Researcher: Let's start with what we have. The target is a nucleotidyltransferase domain-containing protein from Archaea, possibly one domain of it, and the binder is a 92-residue minibinder.
Target: MGEEERIDAILIWGSYAKREESARSDVDICIVAPGVDPYLLYKRTLKVGGLDGRLDIKIFELLPLYLKMEVIRDHEIIYARDRLRLYEYFYFFRKLWADQKRRQRL
Starting binder: MRERLRQFRELMQELAESDMTAEEQFEMLAVALAFLNVLLAYRDVLAAPDDDEEARRRRERRLRMLERRYERLRRELERILERRRRRERRRQ

Predicted starting complex, target first:
């Protein structure tokens, strides 16, 4: 039962991680923080001012599964508290995705 | 620019190896996101056209401002690391 309410990872993903970035595309950021109140986390990220708001910030635990899978498939780690545990967490979603696709005949 | 990104990643790795309180992790998150915004602004300024003297002066002003923000944010991350080091010394 995760005994800590901690930031587990900060990831770059999407077009930037896939090297499909254009000069003006936003950079997709994903914060992985199971057990942290998503509303509190979202409020903290809203205070991050930037030049024209070029960061598109998502919270991993709030993403629908198909977007979770996009993050898992292709990301760059900026910060990870424990990479092995992060990848074990990702593996759980990979299994969930595989089961969902089998039921949907995708 | 790549050197600044490397420095940022090294600081983030050192923070990952430290025993931060929950509040320090939220401070780190806010500062790290601000740092990424500064790095993106560097990329945008360096890619902008500088085909006349006015444009070059605007570019130089923006680069100086971004450098100040970069240094402030770097110092903020280092302060978080120093608070952790101080806690370790007190426990001994």
């Amino acid at each position: 039962m995760g005994e800590e309410e901690r930031i587990d990872a900060i990831l770059i993903w999407g077009s930037y991680a896939k090297r499909e970035e254009s000069a003006r595309s936003d950079v997709d950021i994903c914060i992985v923080a199971p057990g942290v109140d998503p509303y509190l986390l979202y409020k903290r990220t809203l205070k991050v001012g930037g030049l024209d708001g070029r960061l598109d910030i998502k919270i991993f635990e709030l993403l629908p599964l198909y977007l979770k899978m996009e993050v898992i498939r292709d990301h760059e780690i900026i910060y990870a508290r424990d990479r092995l545990r992060l990848y074990e967490y990702f593996y759980f979603f990979r299994k969930l995705w595989a089961d969902q696709k089998r039921r949907q005949r995708l | 620019m790549r050197e600044r990104l490397r420095q940022f990643r090294e600081l983030m790795q050192e923070l990952a190896e430290s025993d931060m309180t929950a509040e320090e992790q939220f401070e780190m998150l806010a500062v790290a996101l601000a740092f990424l915004n500064v790095l993106l602004a560097y990329r945008d300024v360096l890619a902008a056209p500088d085909d006349d003297e006015e444009a070059r002066r605007r570019r130089e002003r923006r680069l100086r401002m971004l450098e100040r923000r970069y240094e402030r944010l770097r110092r903020e991350l280092e302060r978080i690391l120093e608070r952790r080091r101080r806690r370790e010394r007190r426990r001994q």

Modeller: The site on the target is a greasy patch with a charged rim. Its strands supply I10, V27, I31, L55, I57, I78 and Y79, and V48 sits in a loop beside them. Around these lie the target's R6, R44, R54 and E76. The binder lays helix 1 along I78 and Y79, and helix 2 across the rest: F26 on I7, V36, L41 and R44, L29 on I10 and I31, L33 on T45, V48, L55 and I57. Everything here, structures and effects alike, is computed from predicted complexes judged at the interface, not measured.

Researcher: The first mutant carries D19M and M20F in the loop after helix 1, plus L66F in helix 3. What happens?

Modeller: It is predicted to be strongly deleterious, so the current lead stays the starting design. Binder M20 packs on the target's Y79, and its backbone hydrogen-bonds to R6; D19 and L66 have no steady contact. The mutant can't be placed reliably, so its new contacts are unknown. Perhaps the bulkier F20 fits poorly in the loop, but the three mutations can't be separated.

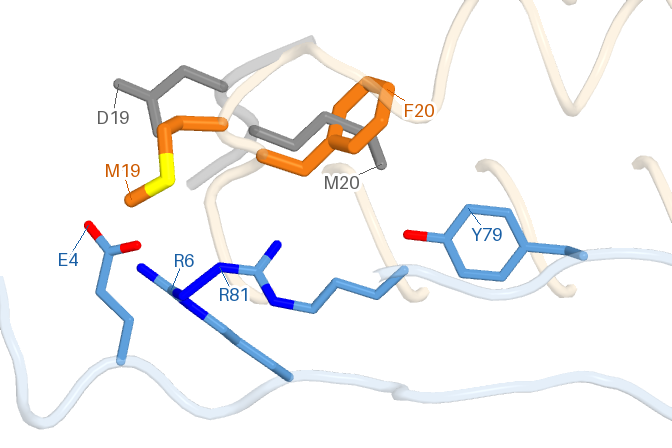
D19M and M20F near target residues E4, R6, Y79 and R81, with the old side chains gray, the new ones orange and the target's residues blue. Only one of the repeated predictions is pictured each time, with dashes for its possible hydrogen bonds; the text goes by what most predictions agree on, which may be fewer bonds.

Researcher: Next, F8V in helix 1, F26R in helix 2 and R62K in helix 3, which faces away from the target?

Modeller: Much less likely to bind, by the model; none of the three is kept. F8 packs on the target's I78, and F26 covers I7, V36 and L41 beside R44. R62 touches nothing steadily. Again there is no dependable placement. A likely factor is charge: R26 would put a positive group near the target's positive R44 and give up a nonpolar ring.

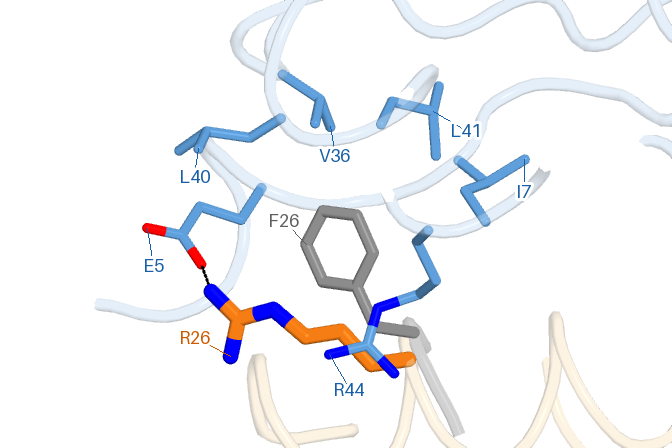
F26R beside target residues E5, I7, V36, L40, L41 and R44.

Researcher: A gentler change at the same place, then: F26Y, with L33M and A34W, all in helix 2?

Modeller: This mutant is predicted to be deleterious, though less drastically, and the lead is unchanged. Y26 keeps only R44 of F26's four target contacts. M33 loses T45 but gains I29, and W34 reaches L51, where A34 only grazed V48. The salt bridge from binder E23 to R44 also goes. The added hydroxyl may suit the nonpolar surroundings of position 26 less well, though the other two mutations could share the blame.

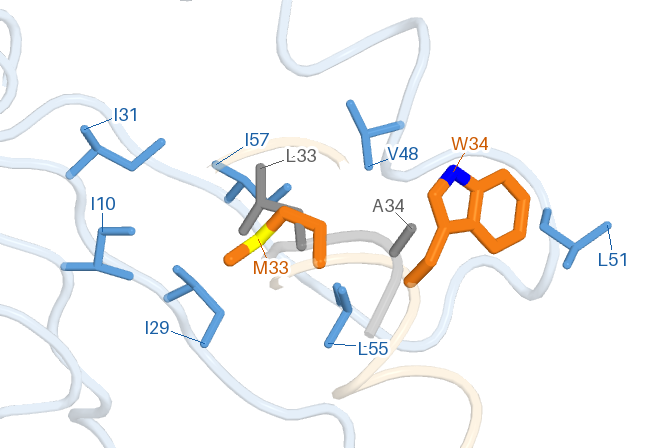
L33M and A34W against target residues I10, I29, I31, V48, L51, L55 and I57.

Researcher: What about M12F in helix 1 with E23Q and M28F in helix 2?

Modeller: Strongly deleterious, according to the prediction, so all three are dropped. M12 packs on the target's I78 and Y79, M28 also lies on Y79, and E23 pairs with R44. The mutant has no trustworthy pose. Q23 has no charge to offer R44, and two flexible side chains have become rigid rings; either could matter.

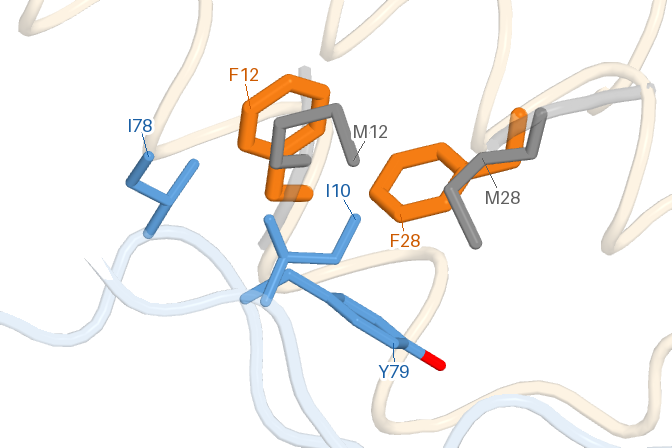
M12F and M28F around target residues I10, I78 and Y79.

Researcher: And a mutant with larger side chains: A16L and D19W in the loop, A32V in helix 2?

Modeller: The model finds it far less likely to bind, and the lead stands. A16 is a small residue resting on the target's Y79, A32 just brushes I10, and D19 has no steady partner. Where the new side chains go can't be said with confidence. Crowding is a reasonable guess, since all three mutations add bulk.

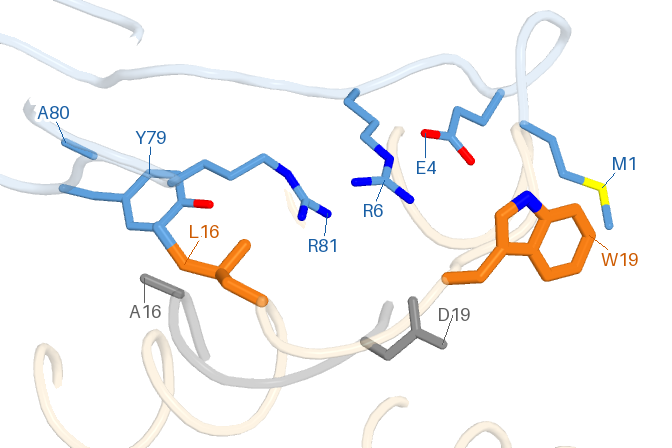
A16L and D19W near target residues M1, E4, R6, Y79, A80 and R81.

Researcher: Now L15H in helix 1, with A32S and L33E in helix 2?

Modeller: A large deleterious effect is predicted, and nothing is carried forward. E33 still lies against the target's V48 and L55 and picks up I29, but loses T45 and I57. H15 grazes Y79 just as L15 did, while S32 gains I78. Elsewhere, F8 leaves I78 and M12 leaves Y79, although D19 forms a new salt bridge with R6. The most plausible cost is a negative charge set among nonpolar target residues at position 33.

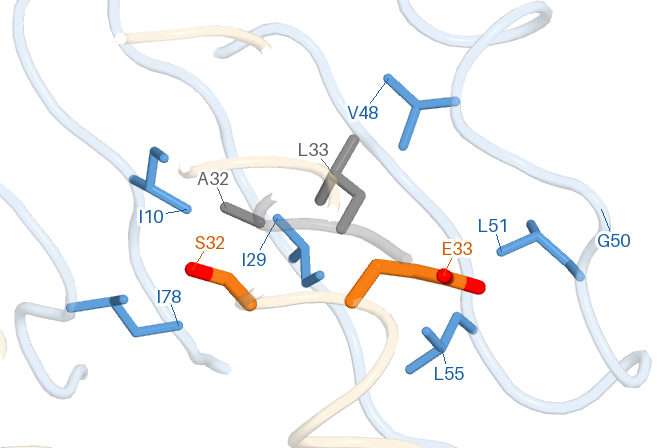
L33E and A32S against target residues I10, I29, V48, G50, L51, L55 and I78.

Researcher: Back to the loop: A16G and M20L, together with V31T in helix 2?

Modeller: This one is predicted to be beneficial, and all three mutations enter the current lead. The contacts don't explain why. G16 and L20 touch the target's Y79 more lightly than A16 and M20 did, T31 is as free of the target as V31, and L40 lets go of L55. The gain can't be assigned to any one mutation.

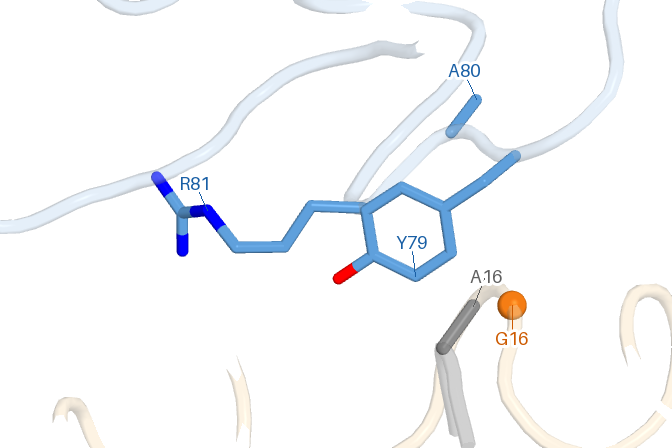
A16G beside target residues Y79, A80 and R81.

Researcher: On that new lead, how do M12Y, M28F and L29Q do?

Modeller: Badly: the mutant is predicted to be strongly deleterious, and the lead is kept. In it, L29 packs on the target's I7, I10, I31 and T45, M28 on I10 and Y79, and M12 on I78 and Y79. The mutant's own pose isn't reliable. Q29 would bring a polar group to a mostly nonpolar pocket, which probably hurts, but two other contact residues change as well.

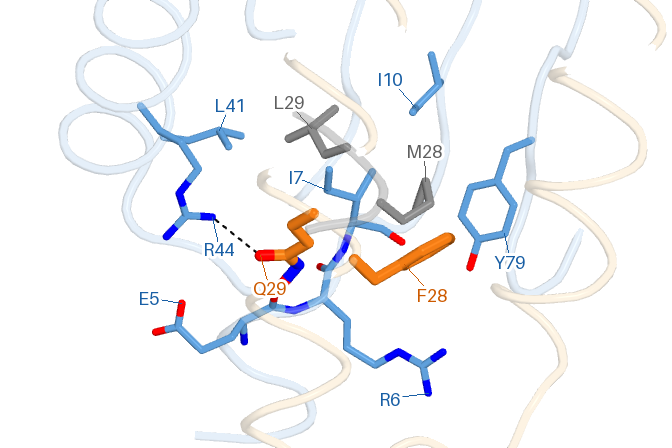
L29Q and M28F near target residues E5, R6, I7, I10, L41, R44 and Y79.

Researcher: Then L15A in helix 1, with F26Y and D44N in helix 2?

Modeller: Much less likely to bind, the model says; all three are set aside. D44's salt bridge with the target's R54 disappears, and N44 only grazes R54. Y26 keeps I7 and R44 but loses V36, and E23 no longer pairs with R44. A15 touches Y79 as lightly as L15 did. Losing the charge at position 44 probably contributes, though its share can't be isolated.

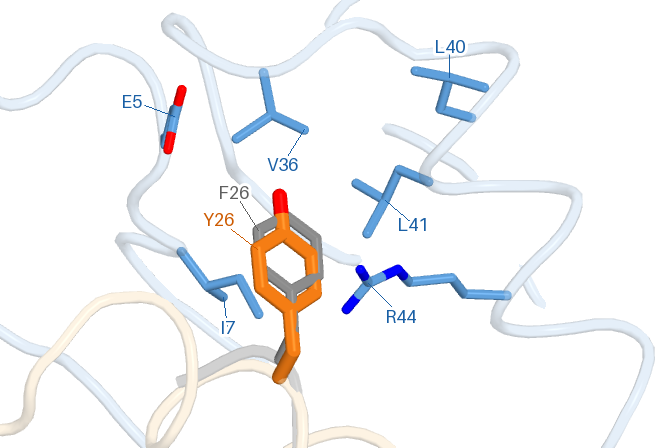
F26Y beside target residues E5, I7, V36, L40, L41 and R44.

Researcher: Would A22L and M28Q, both in helix 2, do any better?

Modeller: The prediction is strongly deleterious, leaving the lead as it was. L22 gains packing on the target's E5, and D19 gains a salt bridge with R6. Meanwhile Q28 loses I10 and only skims Y79. New polar contacts evidently don't rescue this mutant. Trading a nonpolar side chain for a polar one at position 28 is a likely part of the cost.

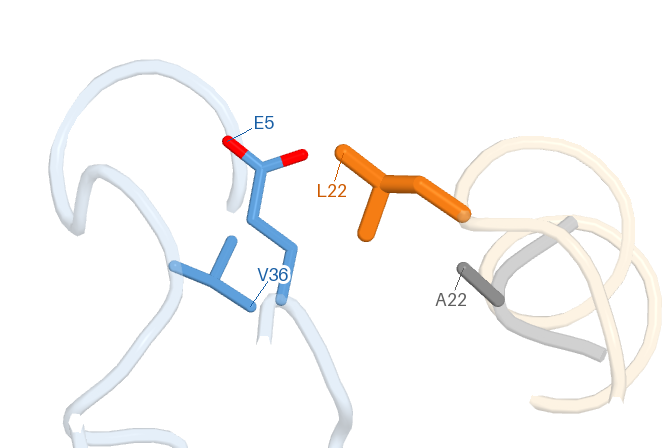
A22L near target residues E5 and V36.

Researcher: What if F8R in helix 1 is paired with L29Y in helix 2?

Modeller: That mutant is also far less likely to bind, by the model, and isn't adopted. F8 rests on the target's I78; L29 sits among I7, I10, I31 and T45. No pose can be trusted for the new pair. R8 would set a charge against a nonpolar isoleucine, and Y29 is larger than leucine and carries a hydroxyl. Either is a plausible problem.

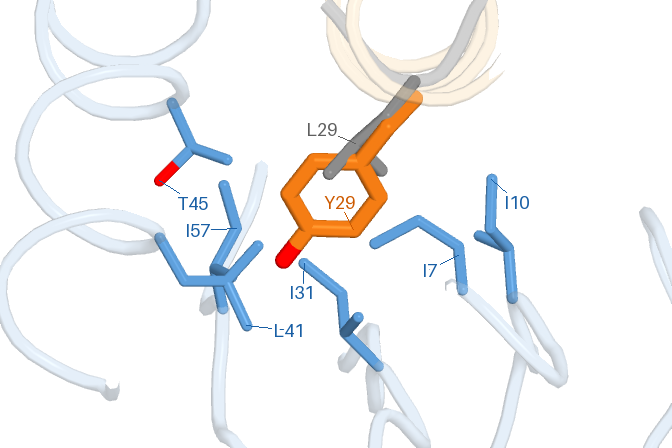
L29Y, laid onto the earlier design's pose, among target residues I7, I10, I31, L41, T45 and I57.

Researcher: And G16I with E17Y in the loop, plus L29H?

Modeller: Predicted to be strongly deleterious, so the lead keeps G16, E17 and L29. E17 has mixed surroundings: its backbone bonds to the backbone of the target's A80 and its side chain to that of R83, yet its negative charge sits close to D82. Y17 would lose the charge but also the carboxylate that reaches R83. With H29 also replacing a nonpolar side chain, and no reliable pose, the causes stay tangled.

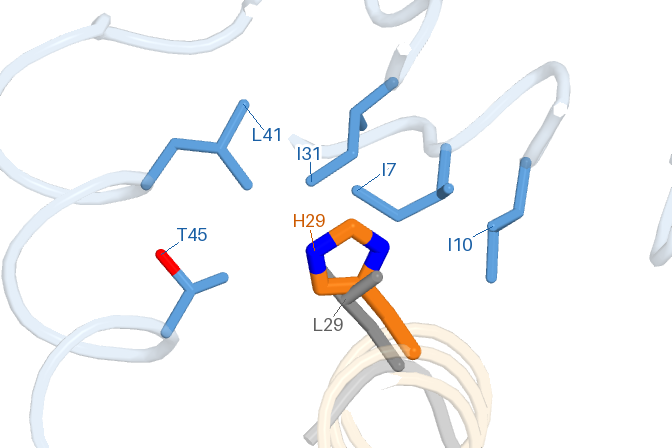
L29H, laid onto the earlier design's pose, near target residues I7, I10, I31, L41 and T45.

Researcher: Does E17Y fare differently with Q25K, at the start of helix 2?

Modeller: No, the effect is again predicted to be deleterious, and large; neither mutation stays. Q25's side chain hydrogen-bonds to the backbone of the target's I7, with R6 nearby. K25 would bring positive charge close to R6, a likely drawback. The mutant's contacts can't be read, so E17Y may be just as responsible.

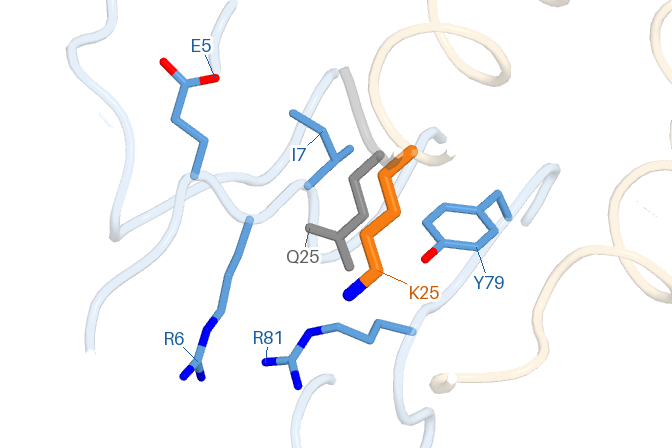
Q25K near target residues E5, R6, I7, Y79 and R81.

Researcher: Same two positions, different residues: E17Q and Q25N?

Modeller: More likely to bind, by the model, and both mutations join the lead. Q17 keeps the bonds to A80 and R83 while shedding the negative charge near the target's D82, which may well help. N25 keeps its bond to I7's backbone, packs on R6 and I7, and adds a hydrogen bond to Y79. One blemish is that binder R43 now sits close to R54, like charge facing like.

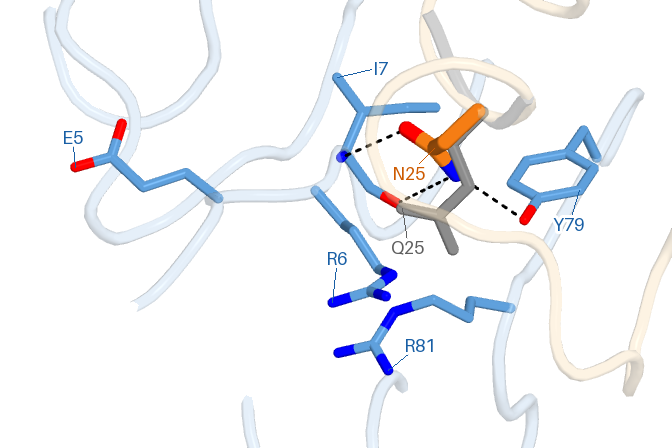
Q25N beside target residues E5, R6, I7, Y79 and R81.

Researcher: Now three in helix 2: E23Y, A34K and N37M?

Modeller: Predicted to be neutral, so the lead is left alone. Y23 gives up the salt bridge with the target's R44 and finds no steady partner. M37 still packs on L55 but loses N37's bond to the backbone of V48, whereas K34 now packs on V48. Gains and losses may simply offset each other.

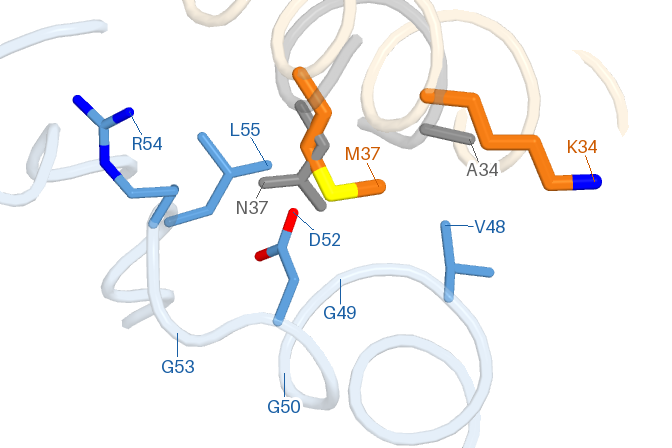
N37M and A34K against target residues V48, G49, G50, D52, G53, R54 and L55.

Researcher: How about N25S, N37A and A41I?

Modeller: This mutant is predicted to be beneficial, and all three mutations are carried forward. S25 keeps the bond to I7's backbone and the packing on R6, but not the bond to the target's Y79. A37 swaps L55 for L51 and loses the bond to V48. I41 packs on D52 and R54, where A41 had no steady contact, and R43 is no longer crowded against R54. The larger side chain at 41 is a plausible contributor, not a proven one.

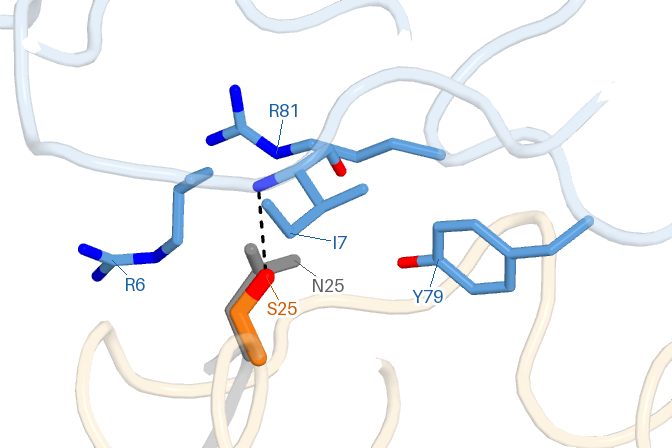
N25S near target residues R6, I7, Y79 and R81.

Researcher: With that as the lead, what do M28Y and A30Q do in helix 2?

Modeller: They make binding much less likely in the prediction, and they are rejected. Locally little looks wrong: Y28 still packs on the target's I10 and Y79, and Q30 gains V48. The losses are in helix 1, where F8 and M12 leave I78 and R9 drops its salt bridge with E76. The added bulk in helix 2 may disturb that side of the interface.

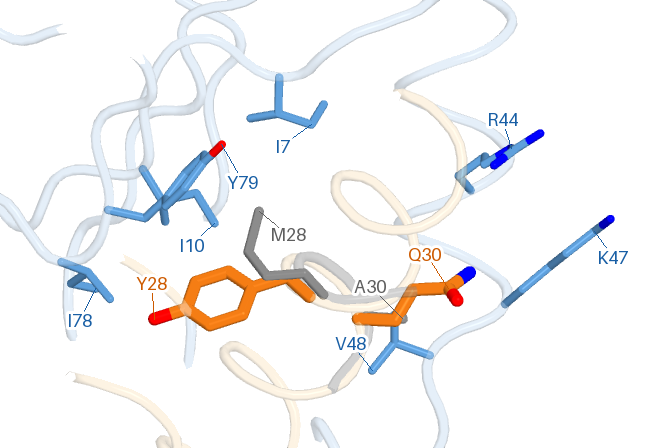
M28Y and A30Q around target residues I7, I10, R44, K47, V48, I78 and Y79.

Researcher: And L20Y in the loop with M28V and L33K in helix 2?

Modeller: Strongly deleterious, by the model, so the lead remains. L33 packs on the target's V48, L55 and I57, M28 on I10 and Y79, and L20's backbone bonds to R6. The mutant has no dependable pose. K33 would place a charge where the target is nonpolar, the likeliest single difficulty, though not an isolated one.

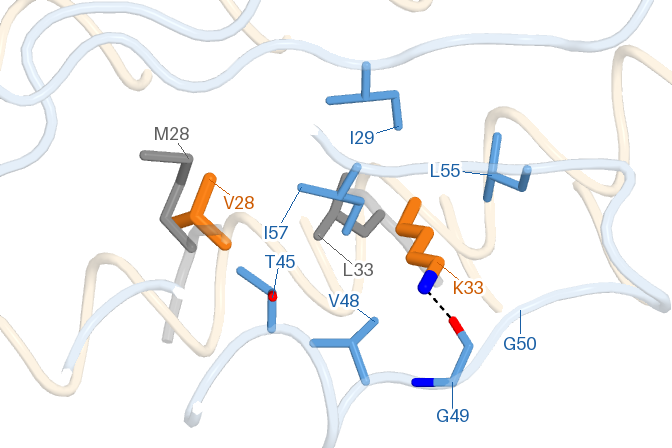
L33K and M28V near target residues I29, T45, V48, G49, G50, L55 and I57.

Researcher: So which design is the overall best?

Modeller: The lead from the N25S, N37A and A41I mutant. Relative to the start it carries A16G, E17Q, M20L, Q25S, V31T, N37A and A41I, and it is predicted to be far more likely to bind.
Best design: MRERLRQFRELMQELGQSDLTAEESFEMLATALAFLAVLLIYRDVLAAPDDDEEARRRRERRLRMLERRYERLRRELERILERRRRRERRRQ

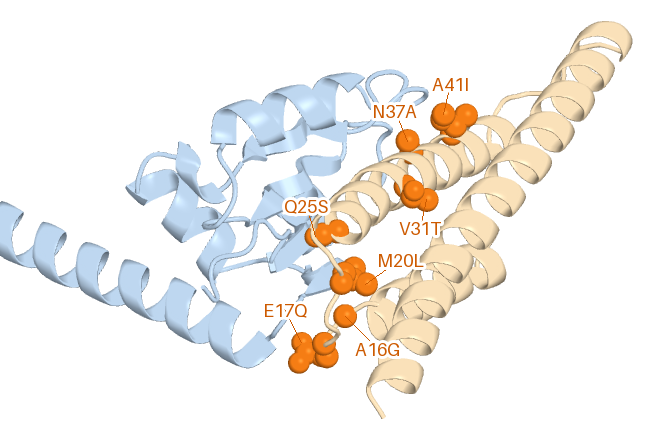
The whole final complex, with the target pale blue, the binder pale orange and the side chains that differ from the start as orange spheres.

Researcher: What does this target want from a binder?

Modeller: The predictions favor a nonpolar helix 2. F26 belongs by the target's I7 and V36, L29 by I7, I10 and I31, and L33 by V48, L55 and I57. Charge at 26 or 33, and Q, H or Y at 29, appear only in strongly deleterious mutants; F26Y and L33M share a milder loss. M28 looks hard to replace, as every mutant with F, Q, Y or V there does much worse. In helix 1, keep nonpolar F8 and M12 on I78 and Y79.

Researcher: And the polar positions?

Modeller: Keep a negative residue at 44 for the target's R54, and R9 for E76, though R9 itself is never varied. At 17, an uncharged residue that can still hydrogen-bond to R83 is favored near D82; at 25, a small polar one that reaches I7's backbone, not lysine. E23's salt bridge with R44 seems dispensable, since a mutant without it is neutral. Avoid bulk at 16, and consider a nonpolar side chain at 41. Nearly all of this comes from mutations made together, so treat each lesson as a lead to test singly.